# Mutating a minibinder against a Streptomyces PqqD family protein

The target, a PqqD family protein from Streptomyces: MPLADTRRLRLVGSLHLQPGPEGTAQVVDDRTFTAAHVNTSARILLEALREPRTQEDLQAIFAKAADCSQKETVGPVARLVEELVEYGWVEEVDGEA

The starting design, a minibinder of 81 residues: MSEEERREAIEAAKIRLRLLRKHKGYASFRSEGEKPYLEIRDISPFINLIIRPNGGKPESEEELYDYIVKKIEERLRELER

Predicted structure:
Amino acid sequence: MPLADTRRLRLVGSLHLQPGPEGTAQVVDDRTFTAAHVNTSARILLEALREPRTQEDLQAIFAKAADCSQKETVGPVARLVEELVEYGWVEEVDGEA
Amino acid sequence: MSEEERREAIEAAKIRLRLLRKHKGYASFRSEGEKPYLEIRDISPFINLIIRPNGGKPESEEELYDYIVKKIEERLRELER
Repeated sequence: MPLADTRRLRLVGSLHLQPGPEGTAQVVDDRTFTAAHVNTSARILLEALREPRTQEDLQAIFAKAADCSQKETVGPVARLVEELVEYGWVEEVDGEA
Repeated sequence: MSEEERREAIEAAKIRLRLLRKHKGYASFRSEGEKPYLEIRDISPFINLIIRPNGGKPESEEELYDYIVKKIEERLRELER
């Protein structure tokens, strides 16, 4: 079983992240001509993922942005990461040749 | 197109088909300036999916959904040739 909490994650290179109103954003995936409207919480994490980040890094970033304890972000961050991986928008960096 | 790029595009198309089928009940017909699109809402507290067809003029949610699926399947056939 892999050690998921030490893995670095990053946005796949084909995504364009465009700012939207009130801190939202739009994601455009050039390969599938699909877009998504993402809320402020997702935008924060997506922008952080322009660089490799662990889940702990994301928790700290999200907690600071949302002005809440890092403990409160563990669930939401895990769920968003799982969705982004499922959509094919986030990939693991370390451990891939 | 490299083999790696082709493989990634195939995977992306398959992911989109899977999401469309999984969340069909949450899909809605939307229009912006006479350009229809499918919005999939209430599947995530964070993300709404927006899928626009590459042409056609579907006039209902069911026609739009079917048209989008057809276009992605056609793309898959092209990629797998």

The site on the target had two main parts. A strand running from F33 to V38, flanked by loop residues R31, T32 and N39, offered backbone groups for hydrogen bonding. Beside it, helical residues L80 and Y87 joined loop residue W89 in a hydrophobic patch, with the charged R79, E83 and E86 nearby. Every structure and binding effect described here was computed, and nothing was measured.

The starting binder laid its third strand along the target's strand. Binder residues I50 and N48, with F46 in the preceding loop, made backbone hydrogen bonds to target A35, H37 and N39, respectively. The binder's I15, L19, I47 and L49 gathered around target Y87, while its E8, R16 and K22 formed salt bridges with target R31, D29 and E86. Each trial mutated the best design so far, called the working design, and was compared with it.

1. With I51→V, predicted binding held about steady. The isoleucine, in the binder's third strand, had only grazed target T34, and the valine grazed F33 and T34. Both side chains are β-branched and suit a strand, so losing one carbon at such a light contact probably mattered little. The working design kept I51.

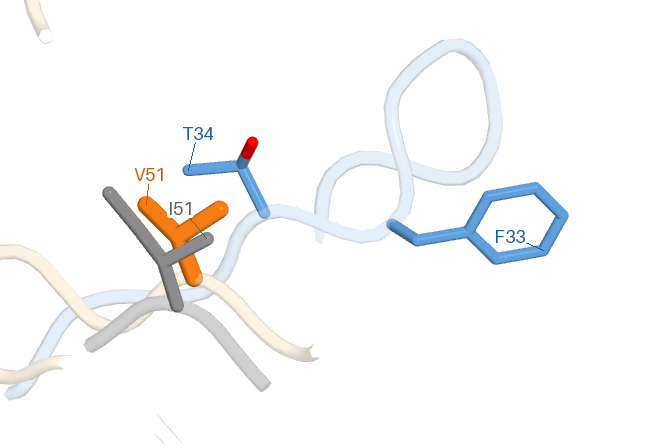
Binder mutation I51→V beside target F33 and T34, with the old side chain in gray, the new one in orange and target residues in blue. Dashes in these pictures mark polar contacts in a single prediction; the text follows the consensus of the predictions, so the two can differ.

2. Engineered into the working design, I15→F and L49→M greatly loosened predicted binding. Binder I15, in the first helix, had rested against target Y87, and L49, in the third strand, against Y87 and W89. The variant could not be placed reliably on the target, leaving its contacts unknown. A bulky ring and a more flexible chain may have spoiled the fit around Y87, but their effects could not be separated. Both were dropped.

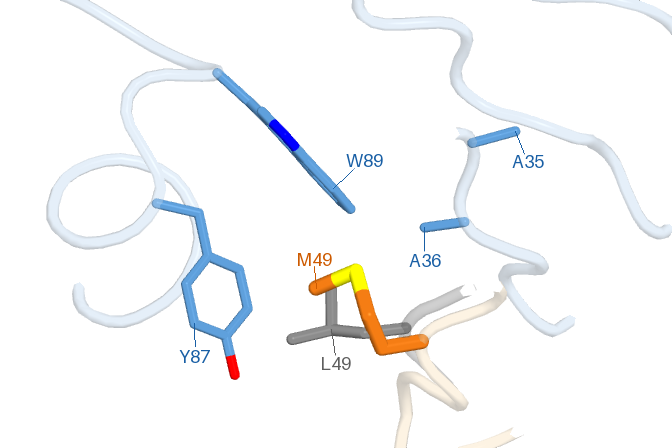
Binder mutation L49→M with target A35, A36, Y87 and W89.

3. When I15→K was introduced into the working design, modelled binding was severely weakened. A branched hydrocarbon that had touched target Y87 became a long, positively charged side chain, and no dependable bound arrangement emerged. Lysine may have been costly to shield from water beside that ring, though there were no reliable new contacts to confirm this. The isoleucine stayed.

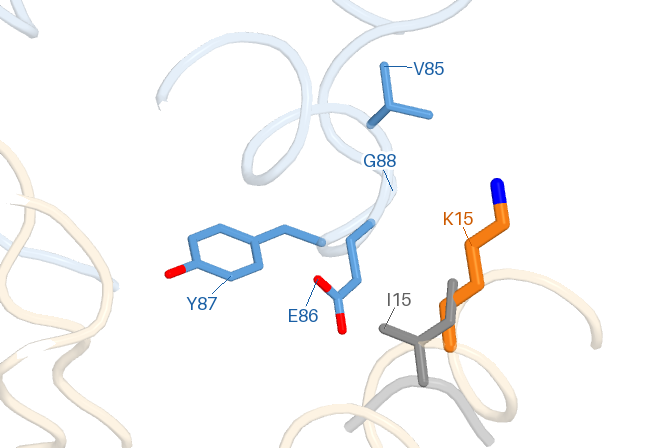
Binder mutation I15→K with target V85, E86, Y87 and G88.

4. When I15→M, S44→Y and F46→Q went in together, predicted binding declined steeply. Besides altering the helix contact with target Y87, this changed two binder loop residues: S44, which had hydrogen-bonded to target E83, and F46, whose ring had lain against target S41, A42, P76 and L80. The variant's position on the target was uncertain. A polar glutamine would probably cover that surface poorly, and tyrosine holds its hydroxyl much farther out than serine, but no single mutation could be blamed. None was kept.

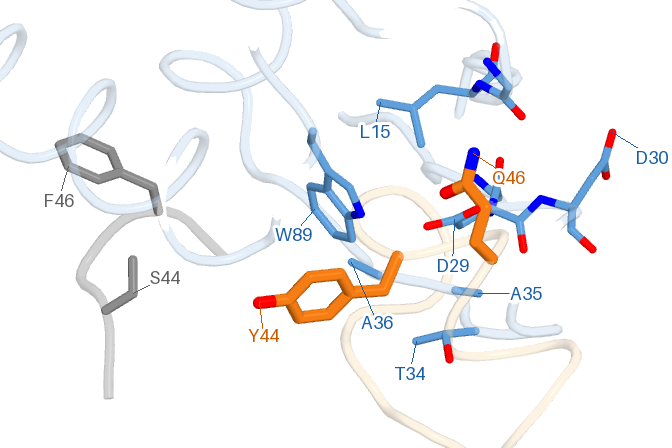
Binder mutations F46→Q and S44→Y, with the variant laid onto the earlier design's pose and target residues including D29, T34, A35 and W89 drawn.

5. H23→F: a better binder, by prediction. Neither histidine nor phenylalanine at this first-helix position made a lasting contact with the target. Elsewhere, binder R16 gained a hydrogen bond to the backbone of target T32, giving up its salt bridge to D29 and its contact with T34. The more hydrophobic ring may have changed how the helix settled, but the contacts offered no direct explanation. F23 entered the working design.

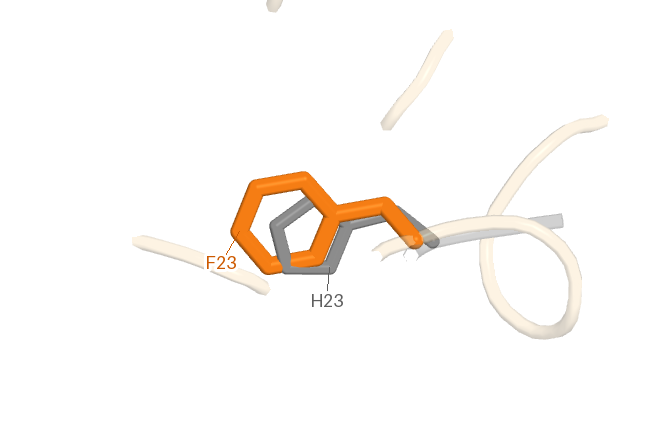
Binder mutation H23→F, with no target residue near enough to be drawn.

6. Swapping in D42→G and E61→L left the design about equally good in computed binding. Position 42 lay in a binder loop and position 61 in the second helix, and neither engaged the target consistently before or after. Binder R16 picked up a hydrogen bond and packing with target T34, to no evident benefit. The two negative charges seemed dispensable as a pair, but the working design stayed as it was.

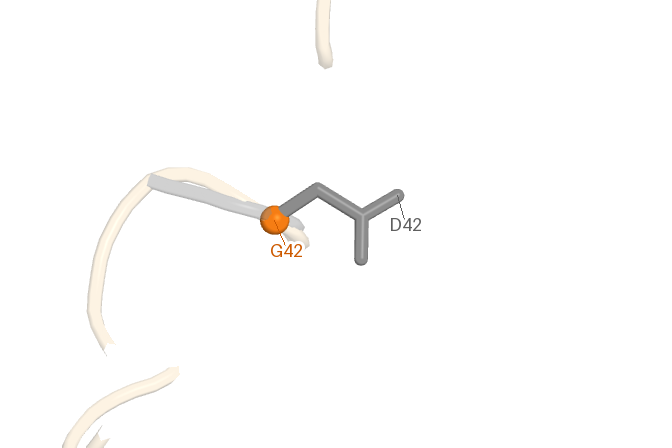
Binder mutation D42→G, with no target residue within drawing range.

7. With E8→Q, expected binding barely moved. The glutamate in the binder's first helix had formed a salt bridge with target R31, whereas the glutamine hydrogen-bonded to that arginine and lay against it. Binder I47 also gained contact with target W89. A neutral amide of similar length was apparently an adequate substitute, perhaps because exposed charge pairs gain little in competition with water. E8 was retained.

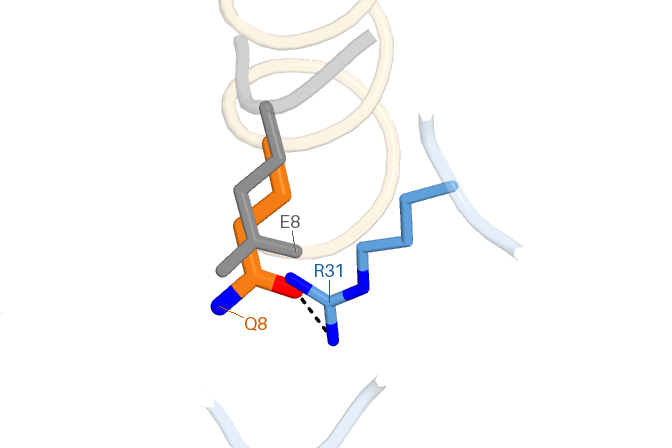
Binder mutation E8→Q beside target R31.

8. Built into the working design, S44→A and I50→L sharply loosened modelled binding. Alanine lacked the hydroxyl through which binder S44 could bond to target E83. In the third strand, I50 had paired with the backbone of target A35 and leaned on A35 and H37. No trustworthy complex was obtained. Leucine favors strands less than isoleucine does, so poorer strand pairing, the missing hydroxyl or both could have been responsible. The pair was discarded.

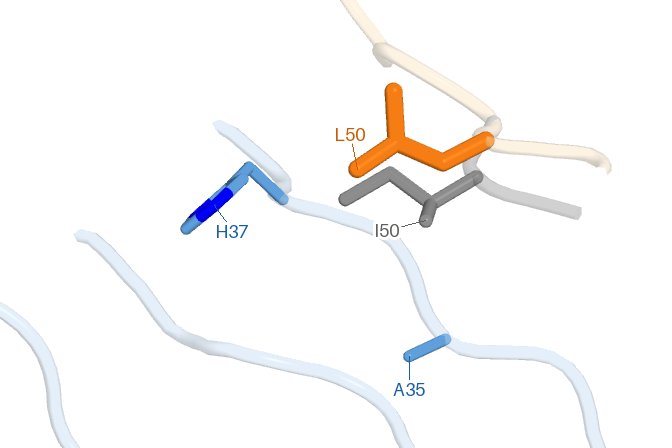
Binder mutation I50→L with target A35 and H37.

9. When R16→I and P45→V were introduced, predicted binding was greatly weakened. Binder R16, in the first helix, had touched target T32 and hydrogen-bonded to its backbone. P45, in the loop, had made a backbone hydrogen bond to target N39 and rested on R79. Where the variant sat was unclear. An isoleucine side chain cannot donate hydrogen bonds, and valine lacks the ring with which proline stiffens a loop, so either change could have hurt. Neither was carried forward.

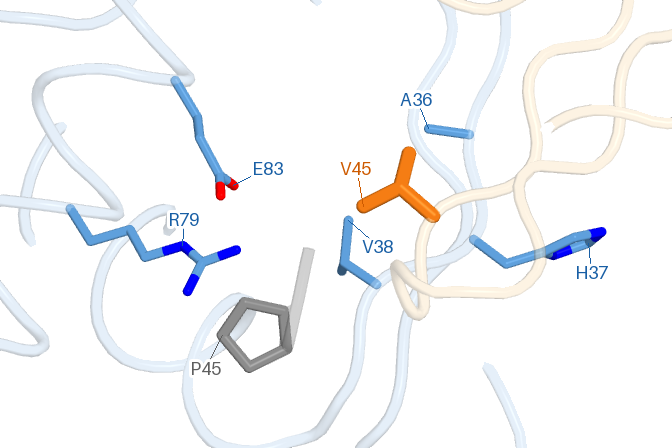
Binder mutation P45→V, with the variant laid onto the earlier design's pose, and target A36, H37, V38, R79 and E83.

10. When I43→A went into the working design, computed binding improved. The isoleucine in this binder loop had made a backbone hydrogen bond to target R79, while the alanine merely brushed Y87. Binder F46 gained packing against target N39, and I47 against W89. Meanwhile, binder I15, L19 and P45 lost packing with target Y87, E86 and R79, respectively. The smaller side chain may have let the loop and strand seat more comfortably. A43 was adopted.

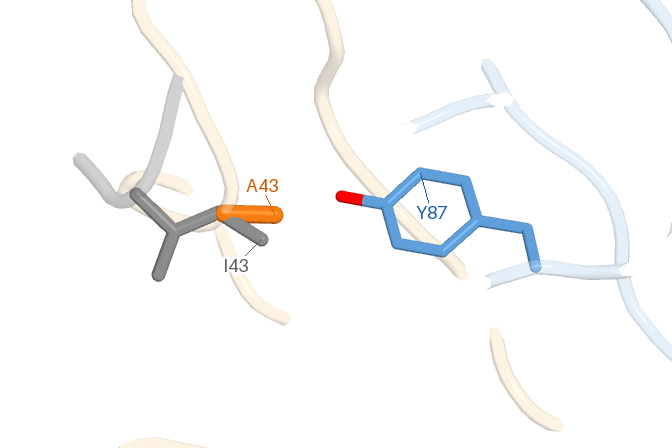
Binder mutation I43→A beside target Y87.

11. G33→D, E34→G and L76→I: a far worse binder in the prediction. None of these binder positions, two in a loop and one in the second helix, held a target contact before or after. The packing lost in the previous trial returned, but binder R52 lost a backbone hydrogen bond with target F33, R16 lost contact with F33, and F46 stopped packing against N39. Moving a glycine or putting a β-branched residue in a helix may have disturbed the fold and frayed the strand pairing. All three were rejected.

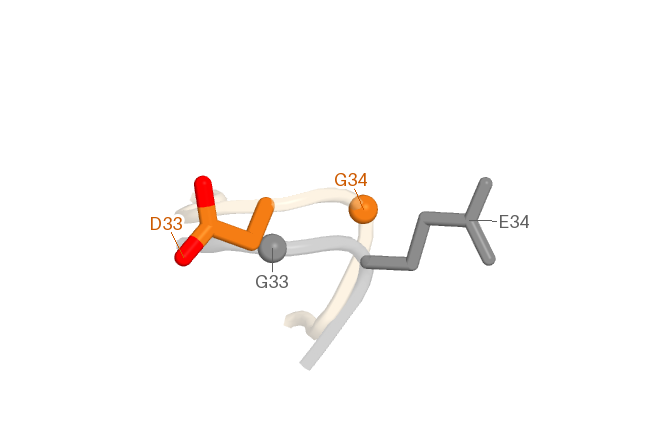
Binder mutations G33→D and E34→G, with the old binder laid onto the new pose and no target residue close enough to draw.

12. Swapping in A12→G, R21→K and I72→T made the design a stronger predicted binder. In the first helix, A12 had pressed against target R31, whereas glycine only skimmed R31 and T32. Position 21 in that helix and position 72 in the second had no persistent target contact in either form. Binder E8 regained its salt bridge with target R31, I15 met G88 and L49 met T34, while R16 stopped packing against T32. Removing a methyl group might have let the helix shift, but no trial isolated that change. All three were kept.

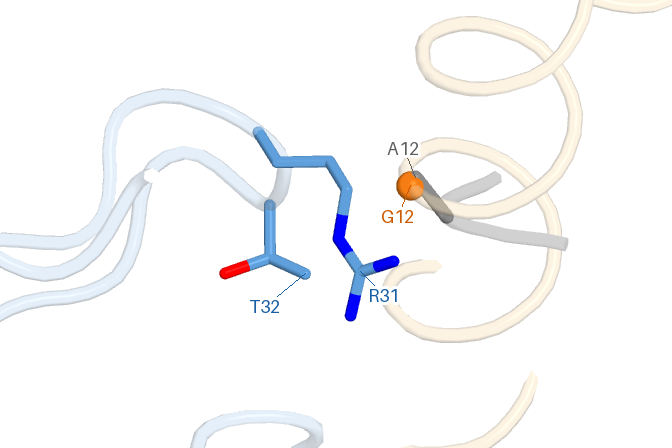
Binder mutation A12→G with target R31 and T32.

13. With F46→Y and L49→D, modelled binding weakened drastically. Binder F46 had lain against target N39, S41 and L80, and L49 against T34, Y87 and W89. The variant found no convincing placement. Putting a short, charged aspartate against two aromatic rings was a plausible cause, although the added tyrosine hydroxyl could also have interfered. The working design kept F46 and L49.

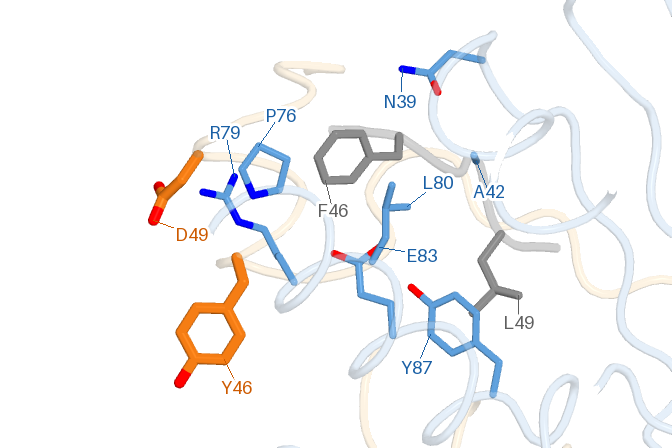
Binder mutations F46→Y and L49→D, with the variant laid onto the earlier design's pose and target residues including N39, L80, E83 and Y87 drawn.

14. Engineered into the working design, I47→A loosened predicted binding. From the binder's third strand, isoleucine had reached target V38, L80, Y87 and W89, but alanine reached only V38. Binder N48 also lost its backbone hydrogen bond with target H37, and F46 shifted its packing from N39 and S41 to A42 and E83. A new backbone hydrogen bond from binder A43 to target Y87 did not compensate. The larger side chain apparently both filled the hydrophobic patch and steadied the strand, and it stayed.

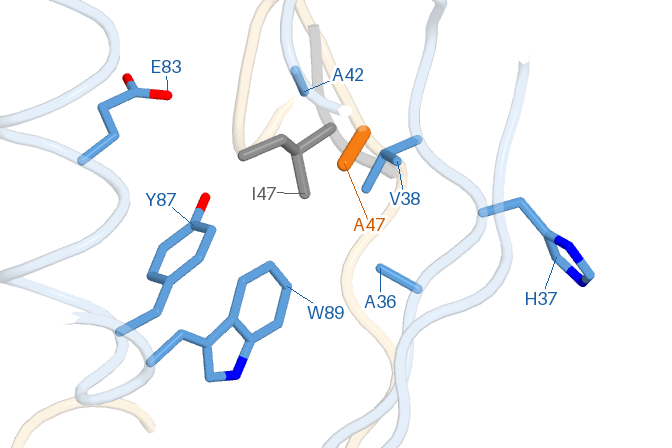
Binder mutation I47→A with target residues including H37, V38, Y87 and W89.

15. When I15→E was introduced, computed binding was left essentially unchanged. By now binder I15 lay against target T32 and G88, and glutamate kept the T32 contact. Binder R16, F46 and I51 gained packing with target T32, E83 and T34, while binder E8, R16 and L49 lost their respective salt bridge with R31 and packing with F33 and T34. The contrast with lysine in trial 3 could reflect the opposite charge, or the fact that position 15 no longer sat against Y87. The mutation was not adopted.

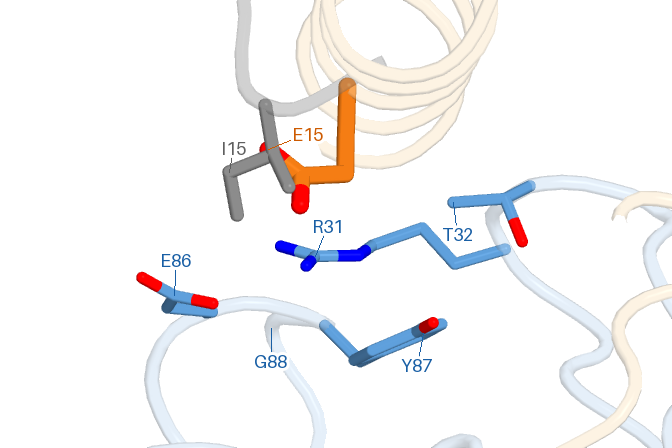
Binder mutation I15→E with target R31, T32, E86, Y87 and G88.

16. When N48→T and K71→Q were added, predicted binding improved. Threonine preserved the backbone hydrogen bond from binder position 48 to target H37, and position 71, in the second helix, still made no regular target contact. Binder I51 took over from L49 against target T34, while I15 and R16 lost packing with G88 and F33. Threonine's preference for strands may have firmed up the pairing, though the credit belonged to the two mutations jointly. Both were kept.

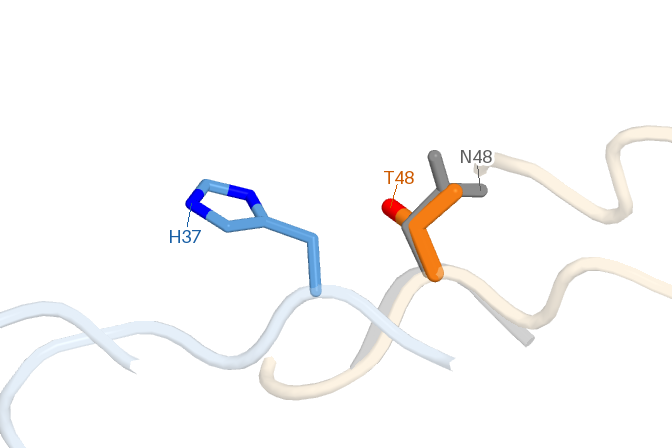
Binder mutation N48→T beside target H37.

The best design overall came from trial 16 and carried A12→G, R21→K, H23→F, I43→A, N48→T, K71→Q and I72→T. It was predicted to bind far better than the starting design, and its interface was modelled with confidence.

Its sequence: MSEEERREAIEGAKIRLRLLKKFKGYASFRSEGEKPYLEIRDASPFITLIIRPNGGKPESEEELYDYIVKQTEERLRELER

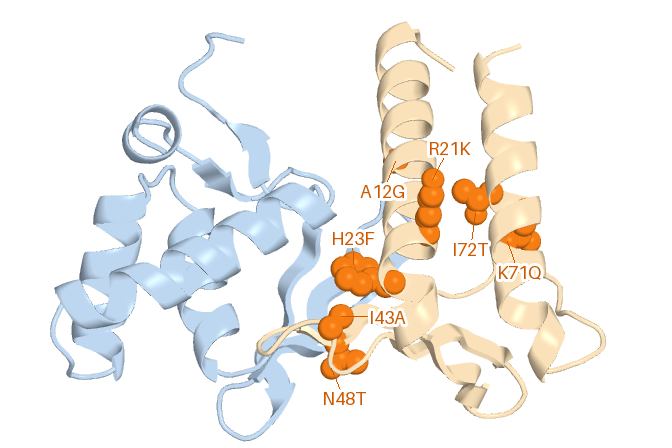
The whole final complex, with the target in pale blue, the binder in pale orange and side chains that differ from the start as orange spheres.

The predictions favored a binder that paired with the target's strand and covered the hydrophobic patch beside it. Binder positions 46, 48 and 50 supplied backbone hydrogen bonds to target N39, H37 and A35, with β-branched threonine and isoleucine at 48 and 50. The clearest side-chain preference was for a substantial hydrophobic residue at 47, reaching target V38, Y87 and W89. The best design also kept an aromatic F46 against target L80, an aliphatic L49 against Y87 and W89, a small hydrogen-bonding S44 at E83 and a rigid P45 at R79, although these were only ever mutated alongside other positions.

The binder's first helix completed the interface. Hydrophobic L19 and, in the final complex, F23 lay against target Y87. Binder K22 paired with target E86, R18 bonded to the backbone of E86, and R16 to the backbone of T32 and F33. There was latitude at the edges, where glutamine at binder position 8, valine at 51 and, late on, glutamate at 15 were tolerated, and alanine was preferred to isoleucine at 43. The predictions argued against trimming position 47 to alanine and against lysine at 15 in the starting design. Less certainly, they discouraged polar or charged replacements at 46 and 49, and they suggested that mutations away from the target were not automatically safe for the strand pairing.